Interviewer: The target is a DUF1922 domain-containing protein from a Candidatus Bathyarchaeota archaeon: MKKGKGFRKRGLNVTITHIVRCIRCGELLLAKNEQETRTCPYCGNRILIEKTQKVASAQSAYEASVLLRKMKEETAARKNLTADRGS

The starting nanobody is: QVQLVESGGGLVQPRGSLRLSCAASGFTIRYVLMSWYRQAPGKEREMVSTIGVLPGSTNYSDSVKGRFTISRDNAKNTVYLHMNSLKPEDTAVYYCNAKTPNKSPWGQGTQVTVSS

The two are predicted to dock like this:
């Protein structure tokens, strides 16, 4: 019968924002849970959100942005250490 | 192997208090979205509270707002649900959930019973 197609069972309206990795260039970027695709701002590749690696999730775009920044800083620090030791 | 274990449930009188714990293993909760849900007999599981990673990043359902407090202790890798002013309608199995990469694990649940 008319069973709650439009009915929401989650007492909270929490919007999930993911941090995903572009399969073409490896860069991290944000994607909202409801998006189907996104164009990578670094290399131009069209990303299918459902098929891509989700490396973190947050309950707001702002929170996801803070996480993304921390992850990029950690990656940059790791690369510097590797370069110093590789020479 | 990612695992969540809830504890702290029990039988309590109305207006009483309980603290539930959700201990995580196999991953660190530091940057993970954590949630508490509950399911009463014959009802669907409902979200009760969520906690993100930033200070003050908490949400509560209207039915528990002002009575329950979610918190996290990253050093102990544990999330808590402090329940005050308990009512018979809070009787349910309480589950915690984590949004980890590529998975959303659940614990086995802990029973909370508020008697008249």
């Amino acid at each position: 019968m008319k069973k709650g197609k439009g009915f929401r069972k989650r007492g909270l309206n929490v919007t999930i924002t993911h941090i995903v990795r572009c399969i073409r260039c490896g860069e991290l970027l944000l994607a909202k849970n409801e998006q189907e695709t996104r164009t990578c701002p670094y290399c131009g590749n069209r990303i299918l959100i459902e098929k891509t690696q989700k490396v973190a999730s947050a309950q707001s775009a702002y929170e996801a942005s803070v996480l993304l920044r921390k992850m990029k800083e950690e990656t940059a620090a790791r690369k510097n250490l590797t370069a110093d030791r590789g020479s | 192997q990612v695992q969540l274990v809830e504890s702290g449930g029990g039988l309590v009188q109305p207006r009483g208090s309980l603290r539930l714990s959700c201990a995580a293993s196999g991953f660190t909760i530091r940057y993970v979205l954590m949630s508490w849900y509950r399911q009463a007999p014959g009802k669907e599981r409902e979200m009760v509270s969520t906690i993100g990673v930033l200070p003050g990043s908490t949400n509560y359902s209207d039915s528990v707002k002002g009575r329950f407090t979610i918190s996290r202790d990253n050093a102990k890798n544990t999330v808590y649900l402090h329940m005050n002013s308990l009512k018979p309608e809070d009787t349910a199995v309480y589950y915690c959930n984590a949004k980890t990469p590529n998975k959303s694990p659940w614990g086995q649940g802990t029973q909370v019973t508020v008697s008249s």

Designer: All structures and binding effects here are computed, and would take experiments to confirm.

Interviewer: Numbering each chain sequentially, what's the binding outcome of N59S in the binder's CDR2?

Designer: A predicted reduction. N59 rests against target L12 and hydrogen-bonds to target Q59. Serine may be too short to do both, but the variant cannot be placed reliably. The starting design remains our reference.

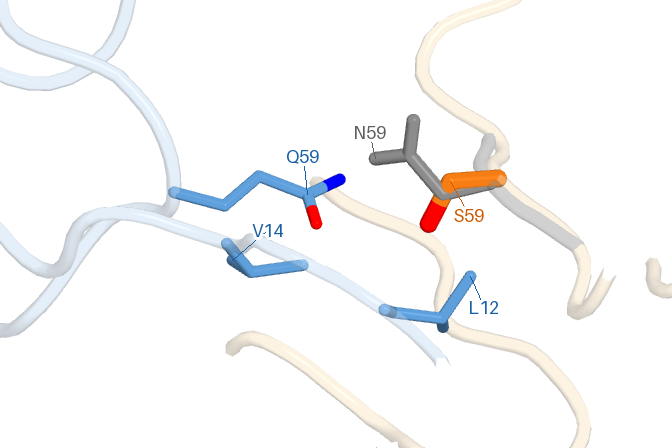
N59S is overlaid on the earlier pose, with the old side chain gray, the new one orange, and target L12, V14 and Q59 blue. Dashes in these pictures mark polar contacts in a single prediction; the text counts only contacts that most of the models share.

Interviewer: Is the P101R variant, in CDR3, predicted to bind more strongly?

Designer: No, it appears comparable. Proline lies against target V55, while arginine finds no steady partner. Other contacts shift, perhaps compensating: binder Y31, for example, leaves target K70 and hydrogen-bonds to target E74. The change isn't kept.

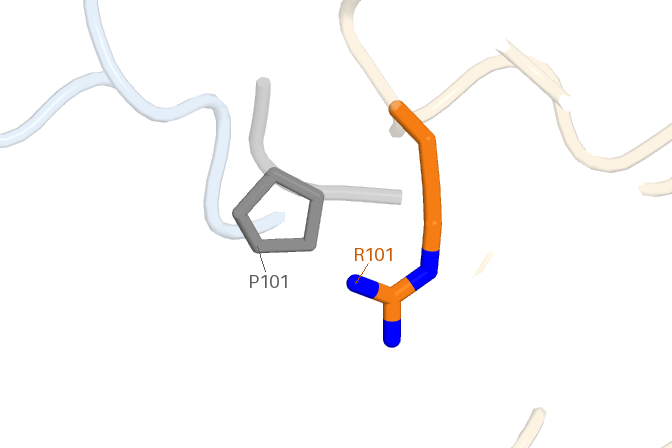
P101R is shown with the old binder overlaid on the new pose.

Interviewer: In which direction does I51T, in CDR2, push binding?

Designer: Downward, by prediction, leaving no dependable pose. I51 only grazes target Q59, so contacts explain little. Its hydrophobic side chain may instead support the binder's own fold.

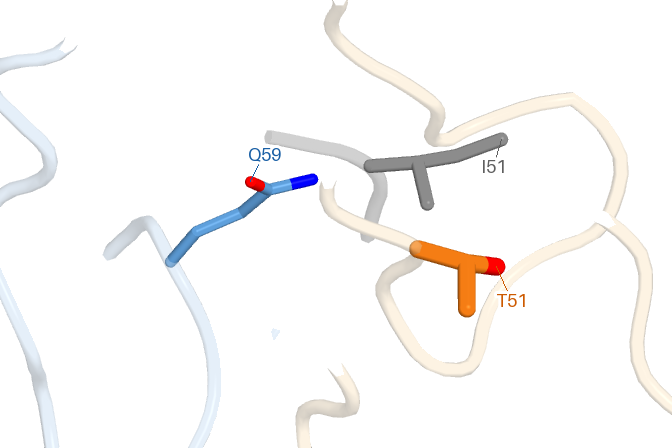
I51T is shown with target Q59.

Interviewer: What's the outcome of L33G in CDR1 together with P101L?

Designer: A computed reduction. Binder L33 sits against target Q59 and P101 against target V55, and with both replaced the pose is uncertain. Glycine removes packing surface and may loosen the loop, but neither change can be blamed alone.

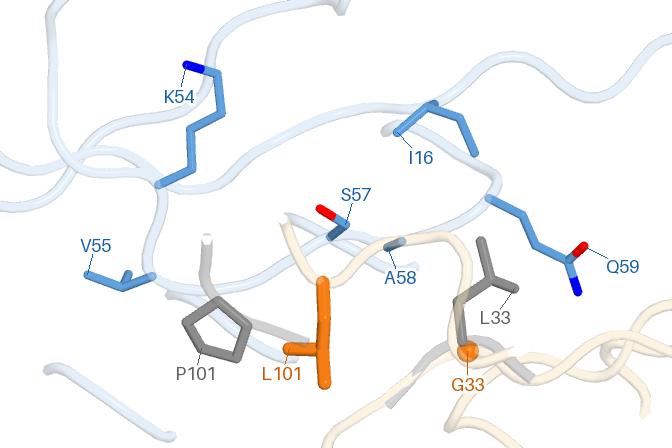
L33G and P101L are overlaid on the earlier pose, near target I16, V55, S57 and Q59.

Interviewer: Is P101Y predicted to bind more strongly?

Designer: No, it looks similar. Tyrosine leans on target K54 instead of V55, while binder Y31 gains target M71 and binder V53 loses its packing against target E63. That seems an even trade, and the starting design is still the reference.

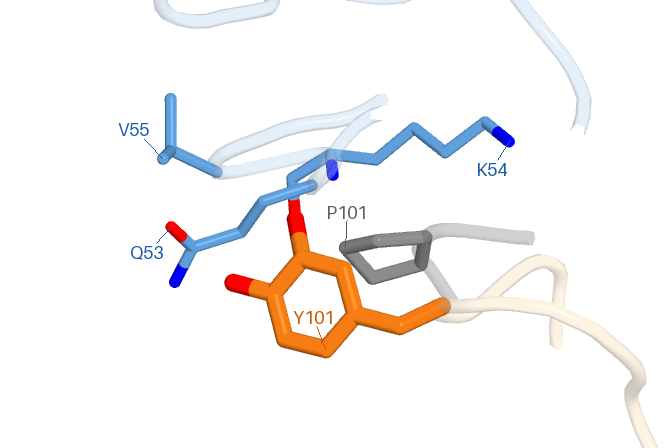
P101Y is shown near target Q53, K54 and V55, with the old binder overlaid on the new pose.

Interviewer: Which way does V32W, in CDR1, push binding?

Designer: Sharply upward, in the prediction. Valine has no consistent target contact, whereas tryptophan lies along target K54, V55, A56 and S57, a stretch that is mostly strand. Binder Y31 now meets target A56 and pairs its backbone with that of target S57, and binder R30 forms a salt bridge with target E74.

Y31 gives up target K70, and binder P101 gives up target V55. The broad ring probably reaches a surface that valine cannot, settling CDR1 against the strand. This design becomes the reference.

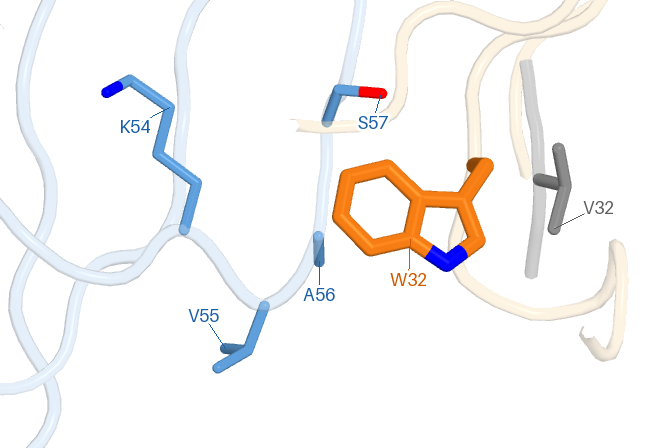
V32W is shown with target K54, V55, A56 and S57.

Interviewer: What's the outcome of S57T in the binder's CDR2?

Designer: A reduction in modelled binding. The serine side chain hydrogen-bonds to target Q59 and E63. Threonine keeps the E63 bond and a backbone bond to Q59, but loses the side-chain bond to Q59. Binder L33 also stops packing against target S57. The added methyl may disturb the hydroxyl's position, and serine stays.

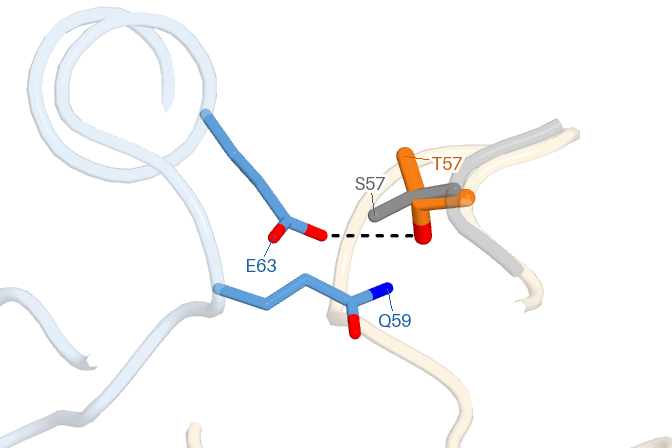
Binder S57T is shown with target Q59 and E63.

Interviewer: Is P101Q predicted to bind more strongly?

Designer: Yes, it appears to. In this reference, proline rests on target K54, while glutamine only brushes target T52, Q53 and K54. Those contacts don't explain the gain, though a flexible polar residue may suit this polar loop. Q101 joins W32 in the reference.

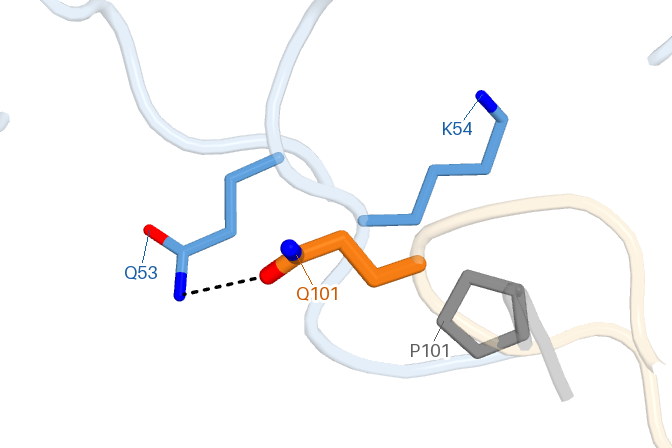
P101Q is shown with target Q53 and K54.

Interviewer: In which direction does K99Q, in CDR3, push binding?

Designer: Nowhere; the prediction stays put. Both residues lie against target I16, suggesting that the positive charge is dispensable. Glutamine adds backbone hydrogen bonds with target H18 and S57 without evident benefit, so K99 remains.

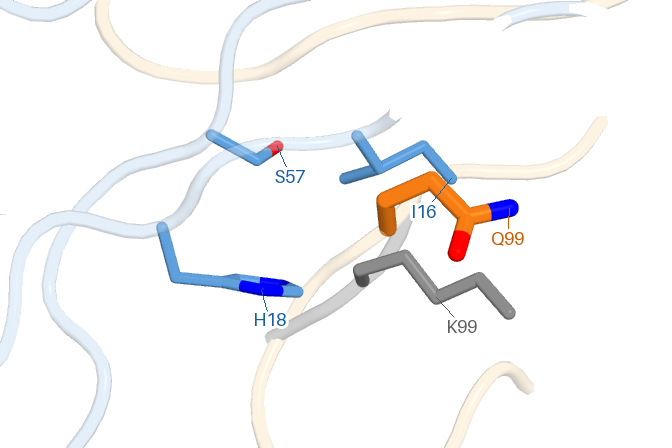
K99Q is shown with target I16, H18 and S57.

Interviewer: What's the outcome of Y31R with L33F, both in CDR1?

Designer: A large predicted reduction. Binder Y31 contacts target A56 on the strand and L67 and M71 on the helix, and hydrogen-bonds to target E74. Arginine makes a salt bridge with E74 but loses L67. Phenylalanine keeps leucine's contacts and adds target A58. A charge beside the hydrophobic patch or crowding by the ring could be responsible; this pair cannot separate them.

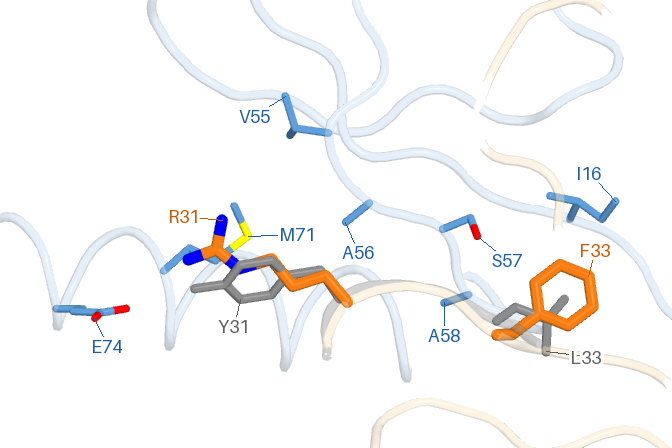
Y31R and L33F are shown with target I16, A56, S57, A58, M71 and E74.

Interviewer: Is Y31G with L33F predicted to bind more strongly?

Designer: No, it appears to bind far more weakly than the reference, and has no trustworthy pose. Glycine has no side chain to replace tyrosine against target A56, L67 and M71. However, L33F occurs in both this design and the previous one, so it could contribute to both losses.

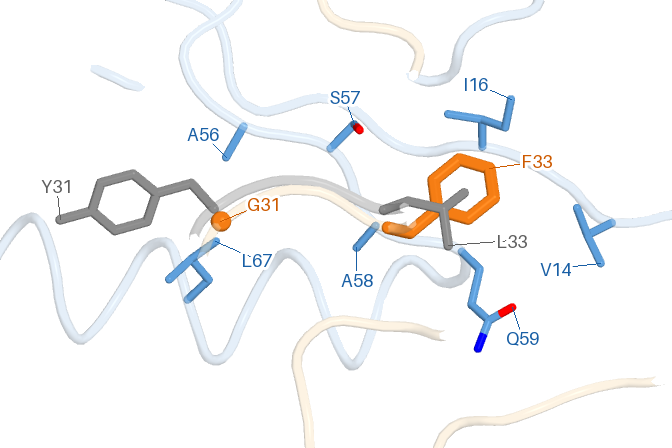
Y31G and L33F are shown with target I16, A56, S57, Q59 and L67.

Interviewer: Which way does Y31D alone push binding?

Designer: Downward, as modelled. Aspartate preserves the backbone pairing with target S57 and the contact with target M71, but loses target A56, L67 and E74. A short, charged side chain probably covers the hydrophobic patch poorly, and E74 may repel it. The reference is unchanged.

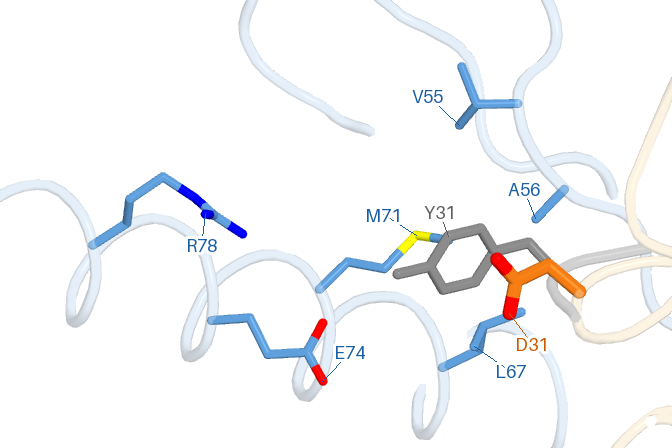
Y31D is shown with target A56, L67, M71 and E74.

Interviewer: What's the outcome of G52N in CDR2 together with Q101W?

Designer: A large computed reduction, with no reliable placement of the binder. G52 lightly touches target Q59 and E63, and Q101 skims the target loop from T52 to K54. Both changes add bulk, possibly where there is little room, but their effects can't be told apart.

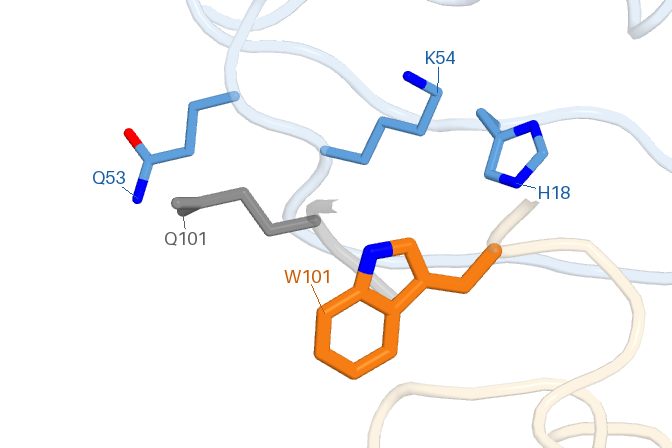
Q101W is overlaid on the earlier pose, near target H18, Q53 and K54.

Interviewer: Is Q101E predicted to bind more strongly?

Designer: No, it appears comparable. Like glutamine, glutamate makes only glancing contact, now with target H18 and K54. A negative charge near that lysine seems to add little, and Q101 stays.

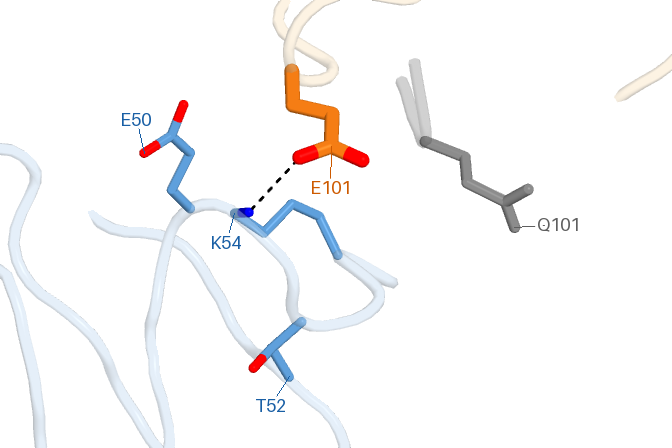
Q101E is shown near target E50, T52 and K54, with the old binder overlaid on the new pose.

Interviewer: In which direction do Y31M in CDR1 and T50V in CDR2 together push binding?

Designer: Upward, by prediction. Methionine retains tyrosine's contacts with target A56, L67 and M71 and its backbone pairing with target S57, but not the bond to target E74. Binder T50 touches target V14 and hydrogen-bonds to target Q59, whereas valine rests on target L12.

Elsewhere, the binder's framework residue E46 engages target G11. Binder L33 gains target A58 but loses its backbone pairing with target S57, and binder V53 lets go of target E63. Better hydrophobic fit may outweigh the lost hydrogen bonds, though neither change can take sole credit. Both enter the reference.

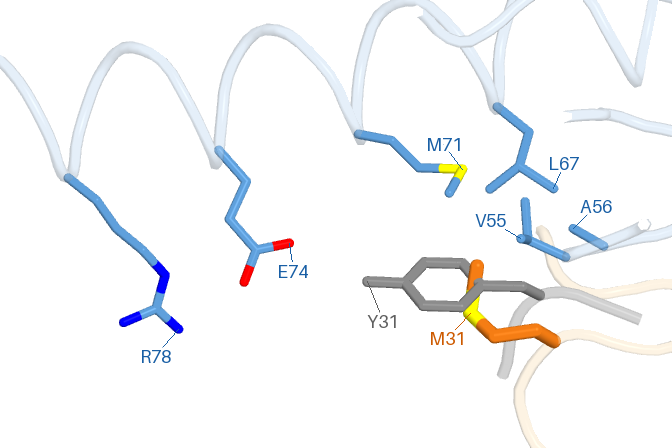
Y31M is shown with target A56, L67, M71 and E74.

Interviewer: What's the outcome of L54A, in CDR2?

Designer: A large reduction in expected binding. Binder L54 lies across V66, L67 and K70 on the target helix, while alanine reaches only target E63. Leucine's larger nonpolar side chain probably supplies important coverage of that helix, and it is retained.

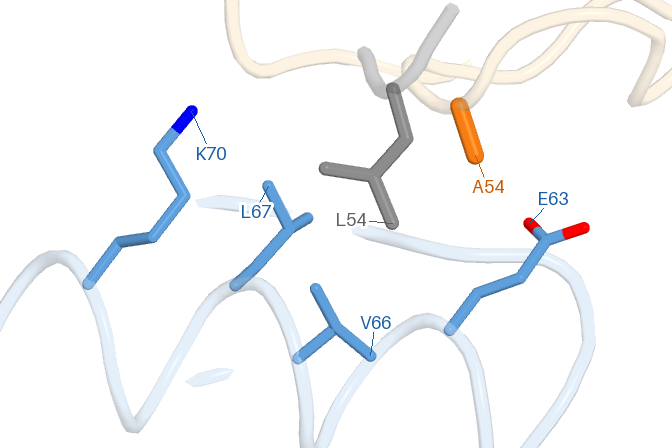
L54A is shown with target E63, V66, L67 and K70.

Interviewer: Which design is best overall?

Designer: The one carrying Y31M, V32W, T50V and P101Q, which is predicted to bind far better than the start: QVQLVESGGGLVQPRGSLRLSCAASGFTIRMWLMSWYRQAPGKEREMVSVIGVLPGSTNYSDSVKGRFTISRDNAKNTVYLHMNSLKPEDTAVYYCNAKTQNKSPWGQGTQVTVSS

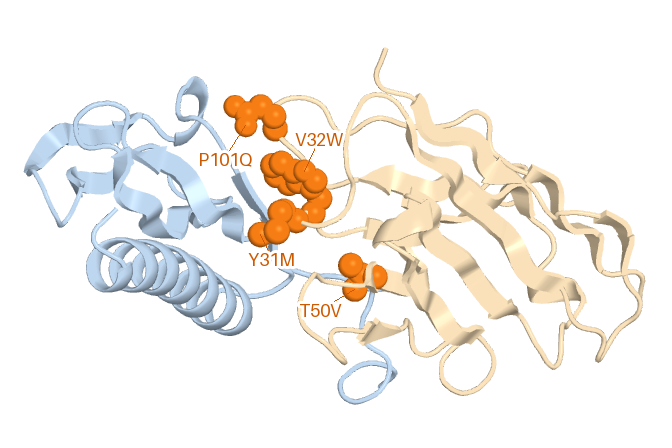
The final complex shows the target in pale blue and the binder in pale orange, with side chains that differ from the start as orange spheres.

Interviewer: What does this target want from a binder?

Designer: The predictions favor hydrophobic coverage of its strand and helix. The clearest cases are a broad aromatic at binder position 32, along target K54 to S57, and leucine at binder position 54, against target V66, L67 and K70. Binder position 31 suits a sizeable uncharged residue, methionine or tyrosine, spanning target A56, L67 and M71. In the final model, binder M47 and V50 also cover target L12.

Beside that packing, they favor binder S57 and N59, which hydrogen-bond to target Q59, with the serine also reaching target E63. At binder position 101, glutamine and glutamate fare about equally.

They disfavor shortening binder L54 or N59, placing aspartate at binder position 31, and placing threonine at 51 or 57. Glycine or arginine at 31, glycine or phenylalanine at 33, asparagine at 52, and leucine or tryptophan at 101 also warrant caution in the binder, though each appears only alongside another change.